# Fitting an antibody to a phage protein

The target is a phage protein, or possibly one domain of it. Its binding site joins a helix face, rich in tyrosine and lysine, to the edge of a neighbouring β-sheet.

Target sequence: MLAEQAKRLARINRAALLKSKKKTYKYVKKRIVSSVEIGGSFVQFNRDEISYEAIKAIYKEGYTLQLSNEYGTTILTVIWE

The binder is an antibody Fv, with each chain numbered sequentially rather than by an antibody scheme.

Starting sequence: VH: EVQLVQSGAEVKKPGESLKISCKGSGYTFTSGYIHWVRQAPGQRLEWMGSIGTRTGNPAYNQKFKDRFVFSLDTSVSTAYLQISSLKAEDTAVYYCARLFDDDDNYWGQGTTVTVSS VL: DIQMTQSPSSVSASVGDRVTITCSASQGVGFSLNWYQQKPGKAPKLLIYHADKLQSGVPSRFSGSGSGTDFTLTISSLQPEDFATYYCQYFDFQWATFGGGTKLEIK

The predicted pose of the binder on its target:
Amino acid sequence: MLAEQAKRLARINRAALLKSKKKTYKYVKKRIVSSVEIGGSFVQFNRDEISYEAIKAIYKEGYTLQLSNEYGTTILTVIWE
Amino acid sequence: EVQLVQSGAEVKKPGESLKISCKGSGYTFTSGYIHWVRQAPGQRLEWMGSIGTRTGNPAYNQKFKDRFVFSLDTSVSTAYLQISSLKAEDTAVYYCARLFDDDDNYWGQGTTVTVSS
Amino acid sequence: DIQMTQSPSSVSASVGDRVTITCSASQGVGFSLNWYQQKPGKAPKLLIYHADKLQSGVPSRFSGSGSGTDFTLTISSLQPEDFATYYCQYFDFQWATFGGGTKLEIK
Repeated sequence: MLAEQAKRLARINRAALLKSKKKTYKYVKKRIVSSVEIGGSFVQFNRDEISYEAIKAIYKEGYTLQLSNEYGTTILTVIWE
Repeated sequence: EVQLVQSGAEVKKPGESLKISCKGSGYTFTSGYIHWVRQAPGQRLEWMGSIGTRTGNPAYNQKFKDRFVFSLDTSVSTAYLQISSLKAEDTAVYYCARLFDDDDNYWGQGTTVTVSS
Repeated sequence: DIQMTQSPSSVSASVGDRVTITCSASQGVGFSLNWYQQKPGKAPKLLIYHADKLQSGVPSRFSGSGSGTDFTLTISSLQPEDFATYYCQYFDFQWATFGGGTKLEIK
């Protein structure tokens, strides 16, 4: 295996592993329910830790999504008021 | 069917202002974002910014934060782009759009603005 | 702000050719990258979303790949209707940024 081929394959594999470690829809809904139970109106996440499928599902359920950058971290705020 | 219908073409002089409307239908208007995109003749697409239709909170590309104002009237499911102190370089087609994915990507027909000195 | 650098700025190709267009982000964007096709006088049309997901109704000769900062659109066998301008776009719900575009012309 050529070194350039190994580099390309390793990059592909790292991307796939990162994708598989992200938090899912159930995690996000659990956080929403917990916030609602104490009278909250939003929850926040590190945007990069939440799967695309979870964000898409939350968006389609009518929640408002806002992004902010705090010291190099992208914060996702999910709002229901 | 989801539609975004924009107001008609505008011909303006430098220093004037205008307000483009974008009326949404066929979906719940107060969900997600309306994005504004500009394209000058023969030029690239430029993202101007967006407005959250539930919150009314705008986000602007830094290039467009001084003379460009996004607003909403949710009672008529309409987003607005207001441009003040028009310049010749504001001559472009202005689109409103929903930019999400597969089943939530819809563009208005575009509004042609001509600013002639 | 995130900058998208797209190359080449233009490509001259023939029907049946394989074409590859690249897009680089100024910082990591994960998979938050879309590809659009635009023909003159028309609004852009979504082809690929979330780096590698094909929009409904888009022919399978279009494909997207990449993550982080480096992304590729591939057209495996050009058809006459594929001559257009192609844009990459960073997209993360509230934010978007378009690349400079790649004009694909008939040779």

All structures and changes in binding here are predictions, not measurements. Each step modifies the parent, meaning the best design so far, and only an improvement replaces it.

## The strand edge and the helix face

Step 1 examines heavy-chain R54S/N57R. Arg54 hydrogen-bonds to target Thr64 and the Gly62 backbone, while Asn57 grazes target Gln66. Predicted binding is essentially unaffected. Ser54 only brushes Thr64, and Arg57 finds no steady partner. A new salt bridge from heavy-chain Asp103 to target Lys56 may help offset the lost contacts.

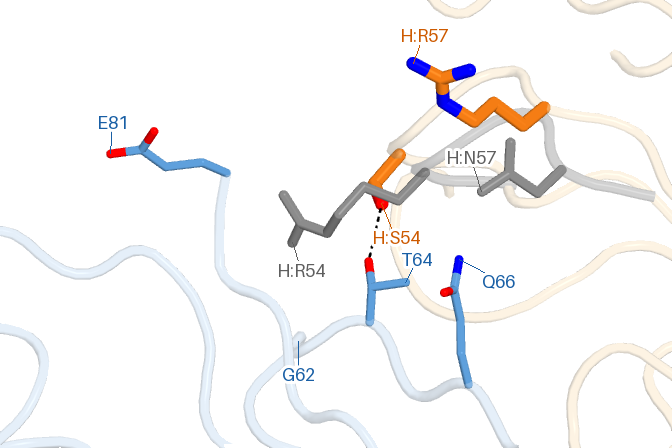
Heavy-chain R54S/N57R beside target Gly62, Thr64 and Gln66, with old side chains gray, new ones orange and target residues blue. The close-ups each come from a single predicted structure, whose polar contacts are dashed; the description keeps to bonds found in a majority of the models.

Step 2 is light-chain F93R, replacing a ring that rests against target Ile55, Tyr59 and Leu65. Its predicted affinity trails the parent's. The variant cannot be placed reliably on the target, but a charged side chain is probably a poor match for this hydrophobic patch.

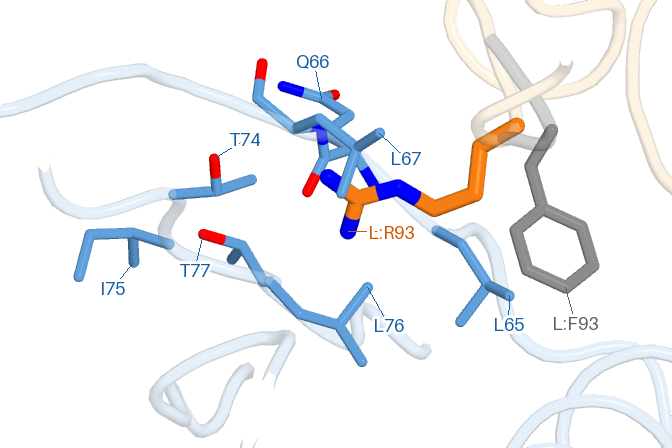
Light-chain F93R laid onto the parent's pose, near target Leu65, Leu67 and Leu76.

Step 3 makes light-chain S32D/Y49R. Ser32 lightly touches target Arg47, and the framework residue Tyr49 skims target Tyr52 and Lys56. The pair is likely a wash for predicted binding. Asp32 forms a salt bridge with Arg47 as light-chain Asp92 loses its own. Arg49 hydrogen-bonds to Tyr52 but brings positive charge close to Lys56, so gains and costs may cancel.

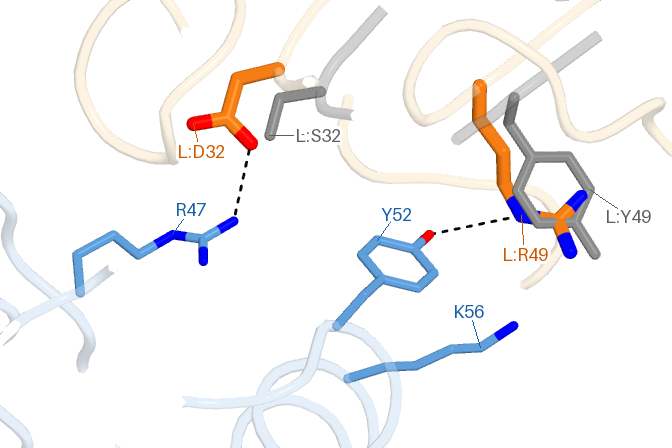
Light-chain S32D/Y49R with target Arg47, Tyr52 and Lys56.

## Heavy-chain CDR3 and the loops around it

Step 4 combines heavy-chain N105D with light-chain F31S. Neither original residue has a steady hold on the target. According to the prediction, the variant binds worse than the parent. No dependable bound structure emerges, and the parent's contacts do not explain the loss.

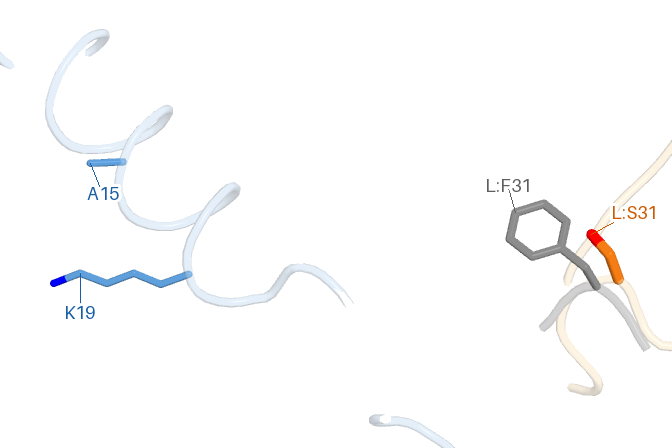
Light-chain F31S with target Ala15 and Lys19.

Step 5 pairs heavy-chain G32E with light-chain H50S. Gly32 just reaches target Tyr59, and His50 lies against target Tyr52. Swap these in and the antibody ends up a weaker predicted binder, with an uncertain position on the target. Losing the histidine ring or crowding the glycine's space could each be responsible.

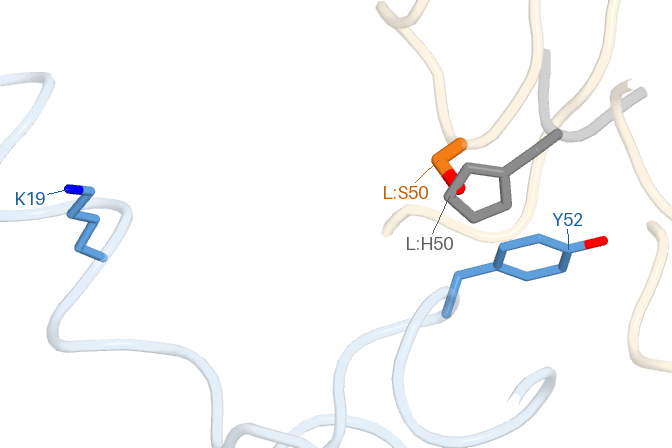
Light-chain H50S with target Lys19 and Tyr52.

Step 6, heavy-chain D104R, reverses the charge of a residue that hydrogen-bonds to target Tyr59. The model says this greatly weakens the interface, and offers no reliable bound arrangement. This acidic loop faces target Lys56 and Lys60, so a long, positive side chain plausibly brings repulsion.

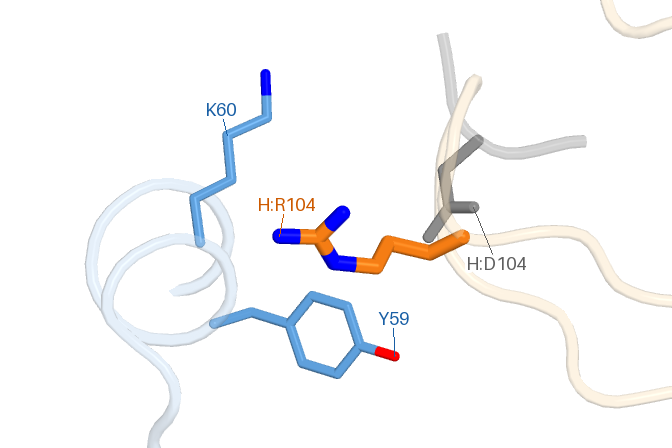
Heavy-chain D104R with target Tyr59 and Lys60.

## Along the target's edge strand

Step 7 examines light-chain Q94K, at a glutamine that hydrogen-bonds to the backbone of target Leu67. Predicted binding is enhanced, and this variant becomes the parent. Lys94 lies along target Gln66 and hydrogen-bonds to it, a role that suits a long side chain with a polar tip. Heavy-chain Asp103 and Asp104 also engage the target helix more closely. Together these gains may outweigh the loss of the light-chain Asp92 salt bridge to target Arg47 and the heavy-chain Arg54 hydrogen bond to target Thr64.

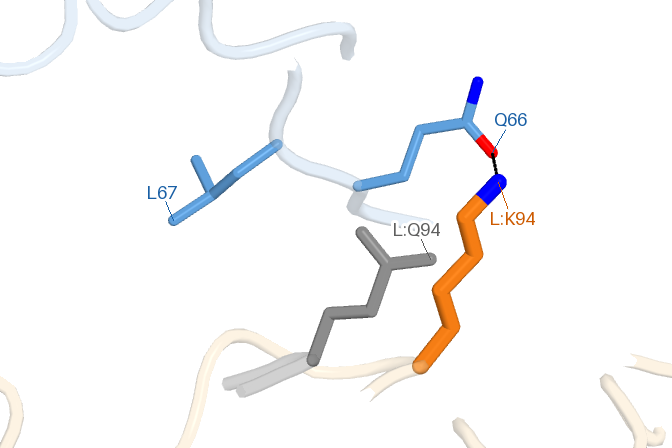
Light-chain Q94K with target Gln66 and Leu67.

Step 8 is heavy-chain Y33K. The tyrosine hydrogen-bonds to the backbone of target Leu65. The computed affinity with lysine falls short of the parent's. Its contacts are uncertain, but a flexible, charged chain probably cannot stand in for a rigid ring that holds a hydroxyl at the strand edge.

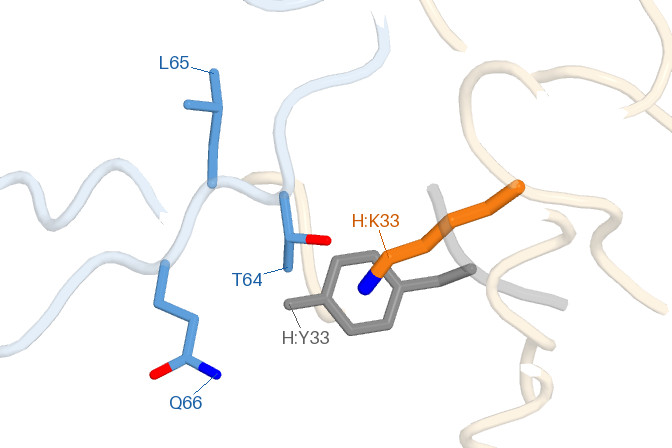
Heavy-chain Y33K with target Thr64, Leu65 and Gln66.

Step 9 joins heavy-chain R54N to light-chain S32Q/H50W. In this parent, Arg54 lies against target Trp80 and Glu81 and hydrogen-bonds to the Trp80 backbone. Ser32 grazes target Arg47, and His50 meets target Tyr52. The combination is predicted to be a setback. Gln32 hydrogen-bonds to Arg47 and Trp50 stays against Tyr52, but Asn54 only skims target Thr64. Its shorter reach may contribute, although serine there is tolerated in step 1.

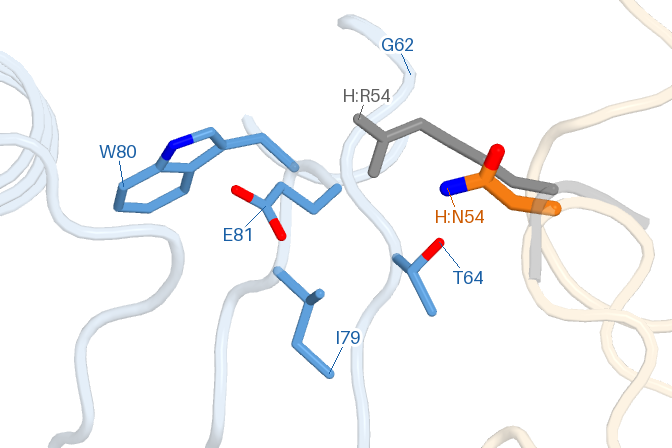
Heavy-chain R54N with target Thr64, Trp80 and Glu81.

## Around target Tyr59 and Thr64

Step 10 makes heavy-chain D104E and light-chain V29N. Asp104 sits against target Tyr59 and hydrogen-bonds to it, while Val29 brushes target Arg47. According to the prediction, this variant binds better than the parent, so both changes carry forward. Glu104 keeps the negative charge and the packing, though here without the hydrogen bond. Asn29 skims target Leu67, Asn69 and Thr74, and nearby light-chain Phe31 settles onto target Tyr52 and Ile55. That added hydrophobic contact could explain the gain, but neither change is tested alone.

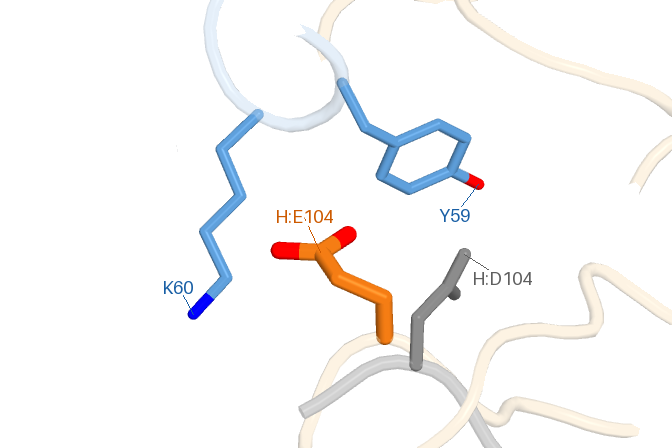
Heavy-chain D104E with target Tyr59 and Lys60.

Step 11 is heavy-chain S31L/Y33L/R98V. Ser31 contacts target Gly62, Tyr33 leans on target Thr64 while bonding to the Leu65 backbone, and Arg98 grazes target Tyr59. With these swaps the antibody ends up a far weaker predicted binder, and its placement is unclear. Losing the tyrosine is a plausible cause that agrees with step 8, though the other changes may add to it.

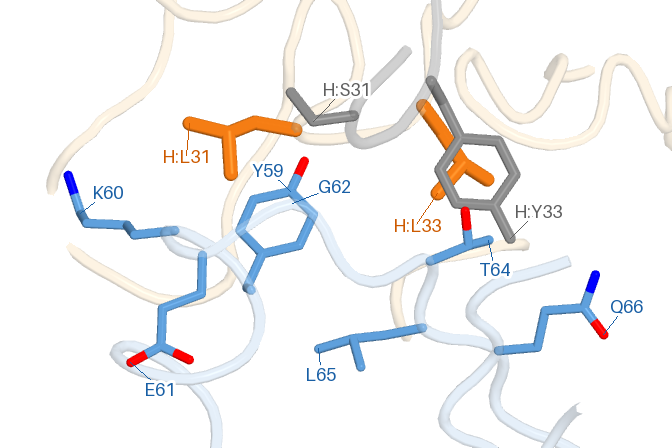
Heavy-chain S31L/Y33L with target Gly62, Thr64 and Leu65.

Step 12 combines heavy-chain T55N with light-chain W95F. Thr55 rests on target Thr64, while Trp95 has no lasting target contact. The model says the interface stays about as strong. Asn55 faintly touches target Glu81, Phe95 remains out of contact, and light-chain Lys94 lies against target Gln66 again. The threonine's contact appears dispensable here.

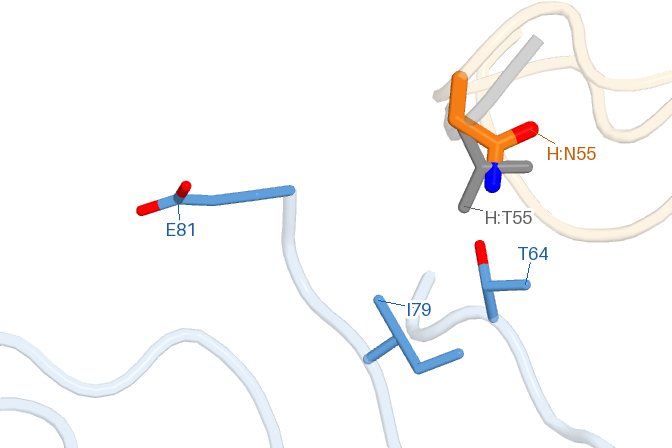
Heavy-chain T55N with target Thr64, Ile79 and Glu81.

## The target's C-terminal end and Gly62 loop

Step 13 examines heavy-chain R54F with light-chain N29V/K53S. Arg54 now bonds to the backbone of target Gly62 and lies across Trp80 and Glu81. Asn29 lightly touches the target's strands, and Lys53 grazes target Tyr52. Predicted binding is sharply diminished. Phe54 keeps the packing without the hydrogen bond, and Val29 and Ser53 make no steady contact. Light-chain Phe31 also leaves target Tyr52 and Ile55, which may undo the gain of step 10.

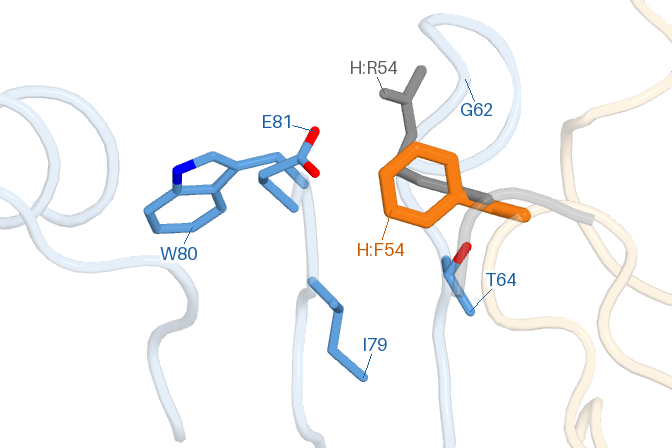
Heavy-chain R54F with target Gly62, Trp80 and Glu81.

Step 14 is heavy-chain R54Y/D102L, replacing the same arginine and an aspartate that forms salt bridges with target Lys56 and Lys60. The modelled affinity trails the parent's by a wide margin. Tyr54 lies against target Trp80 and Glu81 and bonds to the Trp80 backbone, but Leu102 merely brushes Lys56. Lost charge pairing is a likely contributor, even though heavy-chain Asp103 picks up a bridge to Lys56.

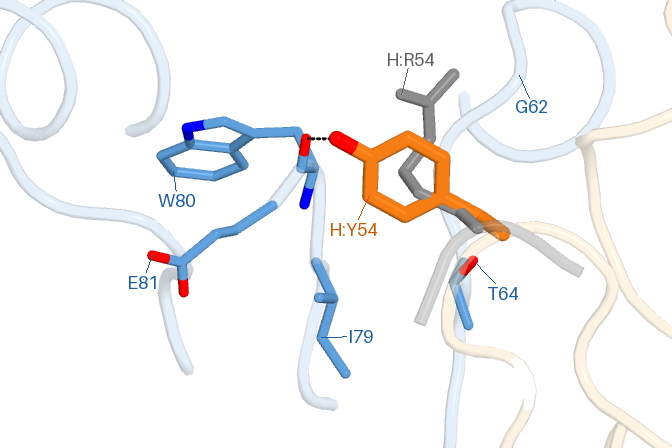
Heavy-chain R54Y with target Gly62, Trp80 and Glu81.

Step 15 brings together heavy-chain T55R/L99V and light-chain F93L. Thr55 contacts target Thr64, Leu99 skims target Tyr59, and Phe93 presses on target Leu65 and Leu67. The set is likely a major setback for predicted binding. Leu93 still reaches both leucines and adds target Ile55, but Arg55 makes only glancing contacts and Val99 none that last. Elsewhere, heavy-chain Ser31 and Arg54 lose their packing against target Gly62 and Trp80 respectively, and light-chain Lys94 loses its hydrogen bond. The cost may be spread across the interface.

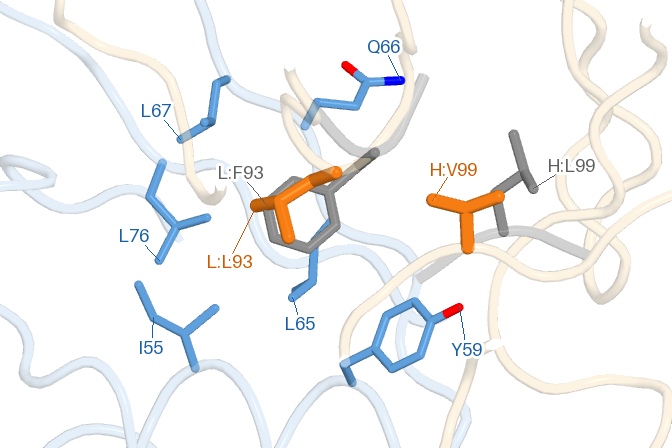
Light-chain F93L and heavy-chain L99V with target Ile55, Tyr59, Leu65 and Leu67.

Step 16 makes heavy-chain T30V/S31G/R98S. Thr30 grazes target Gly62, Ser31 sits against it, and Arg98 just reaches target Tyr59. The prediction has this variant binding better than the parent, which it replaces. Val30 and Ser98 have no steady target contact, but the Gly31 backbone hydrogen-bonds to target Thr64. Heavy-chain Arg54 also bonds to Thr64 and settles against it and target Ile79, while light-chain Lys94 loses its bond to target Gln66. Glycine may let the loop approach more closely, though its effect is not isolated.

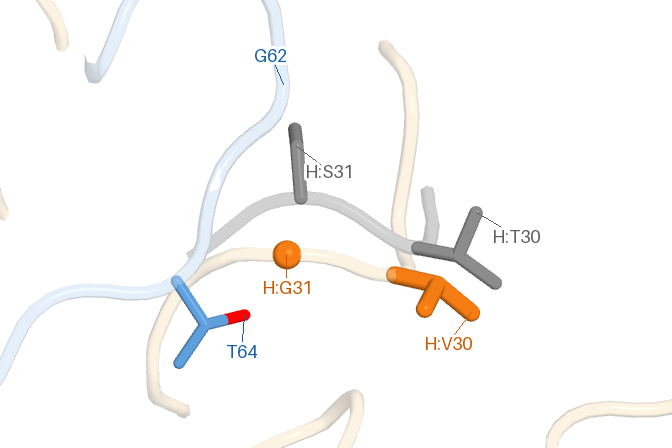
Heavy-chain T30V/S31G with target Gly62 and Thr64.

Step 17 combines heavy-chain G31S/P58T with light-chain N29V. Gly31 supplies that backbone bond, Pro58 has no steady target partner, and Asn29 brushes the target's strands. Make these swaps and the antibody is expected to bind far more weakly. Its bound geometry is uncertain. Reversing parts of steps 10 and 16 may be the cause, as may losing the proline's rigidity.

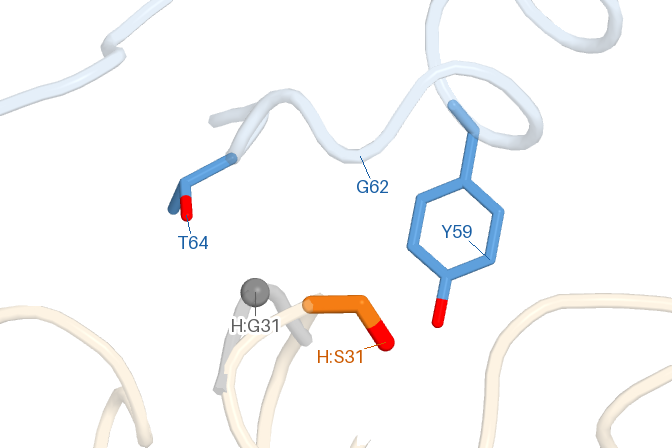
Heavy-chain G31S laid onto the parent's pose, near target Tyr59, Gly62 and Thr64.

## The interface as a whole

The best design comes from step 16 and is predicted to bind far better than the start, with a confidently modelled interface. It carries heavy-chain T30V/S31G/R98S/D104E and light-chain V29N/Q94K.

Final sequence: VH: EVQLVQSGAEVKKPGESLKISCKGSGYTFVGGYIHWVRQAPGQRLEWMGSIGTRTGNPAYNQKFKDRFVFSLDTSVSTAYLQISSLKAEDTAVYYCASLFDDDENYWGQGTTVTVSS VL: DIQMTQSPSSVSASVGDRVTITCSASQGNGFSLNWYQQKPGKAPKLLIYHADKLQSGVPSRFSGSGSGTDFTLTISSLQPEDFATYYCQYFDFKWATFGGGTKLEIK

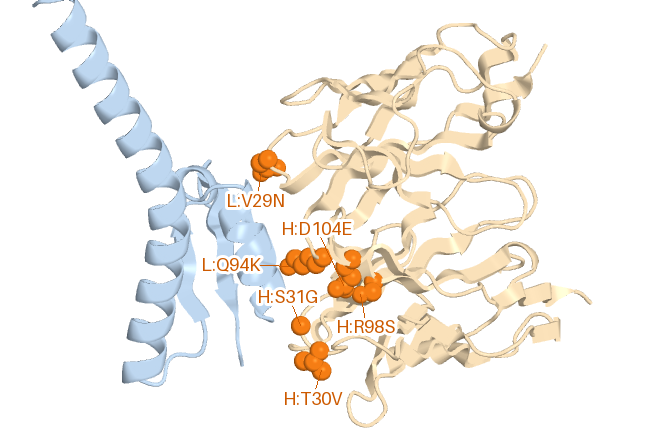
The final complex, with the target pale blue, the binder pale orange and side chains that differ from the start as orange spheres.

Along the helix, the predictions favor an acidic heavy-chain CDR3. Its Asp102 and Asp103 pair with the target's lysines, Asp101 and Glu104 hydrogen-bond to target Tyr52 and Tyr59, and Phe100 supplies packing. Light-chain rings cover the adjoining surface, with Phe31 and His50 at target Tyr52 and Phe93 on the patch around target Ile55, Leu65 and Leu67.

At the sheet, they favor hydrogen bonds from heavy-chain Tyr33, the Gly31 backbone and Arg54, although the arginine is replaceable in one early variant. They also favor light-chain Asn29, whose support comes from combined changes, and light-chain Lys94, which helps on its own even though its contact does not persist.

The predictions argue against positive charge at heavy-chain 33 or 104 or at light-chain 93. They also disfavor combinations that remove heavy-chain Asp102 or draw light-chain Phe31 away from the helix.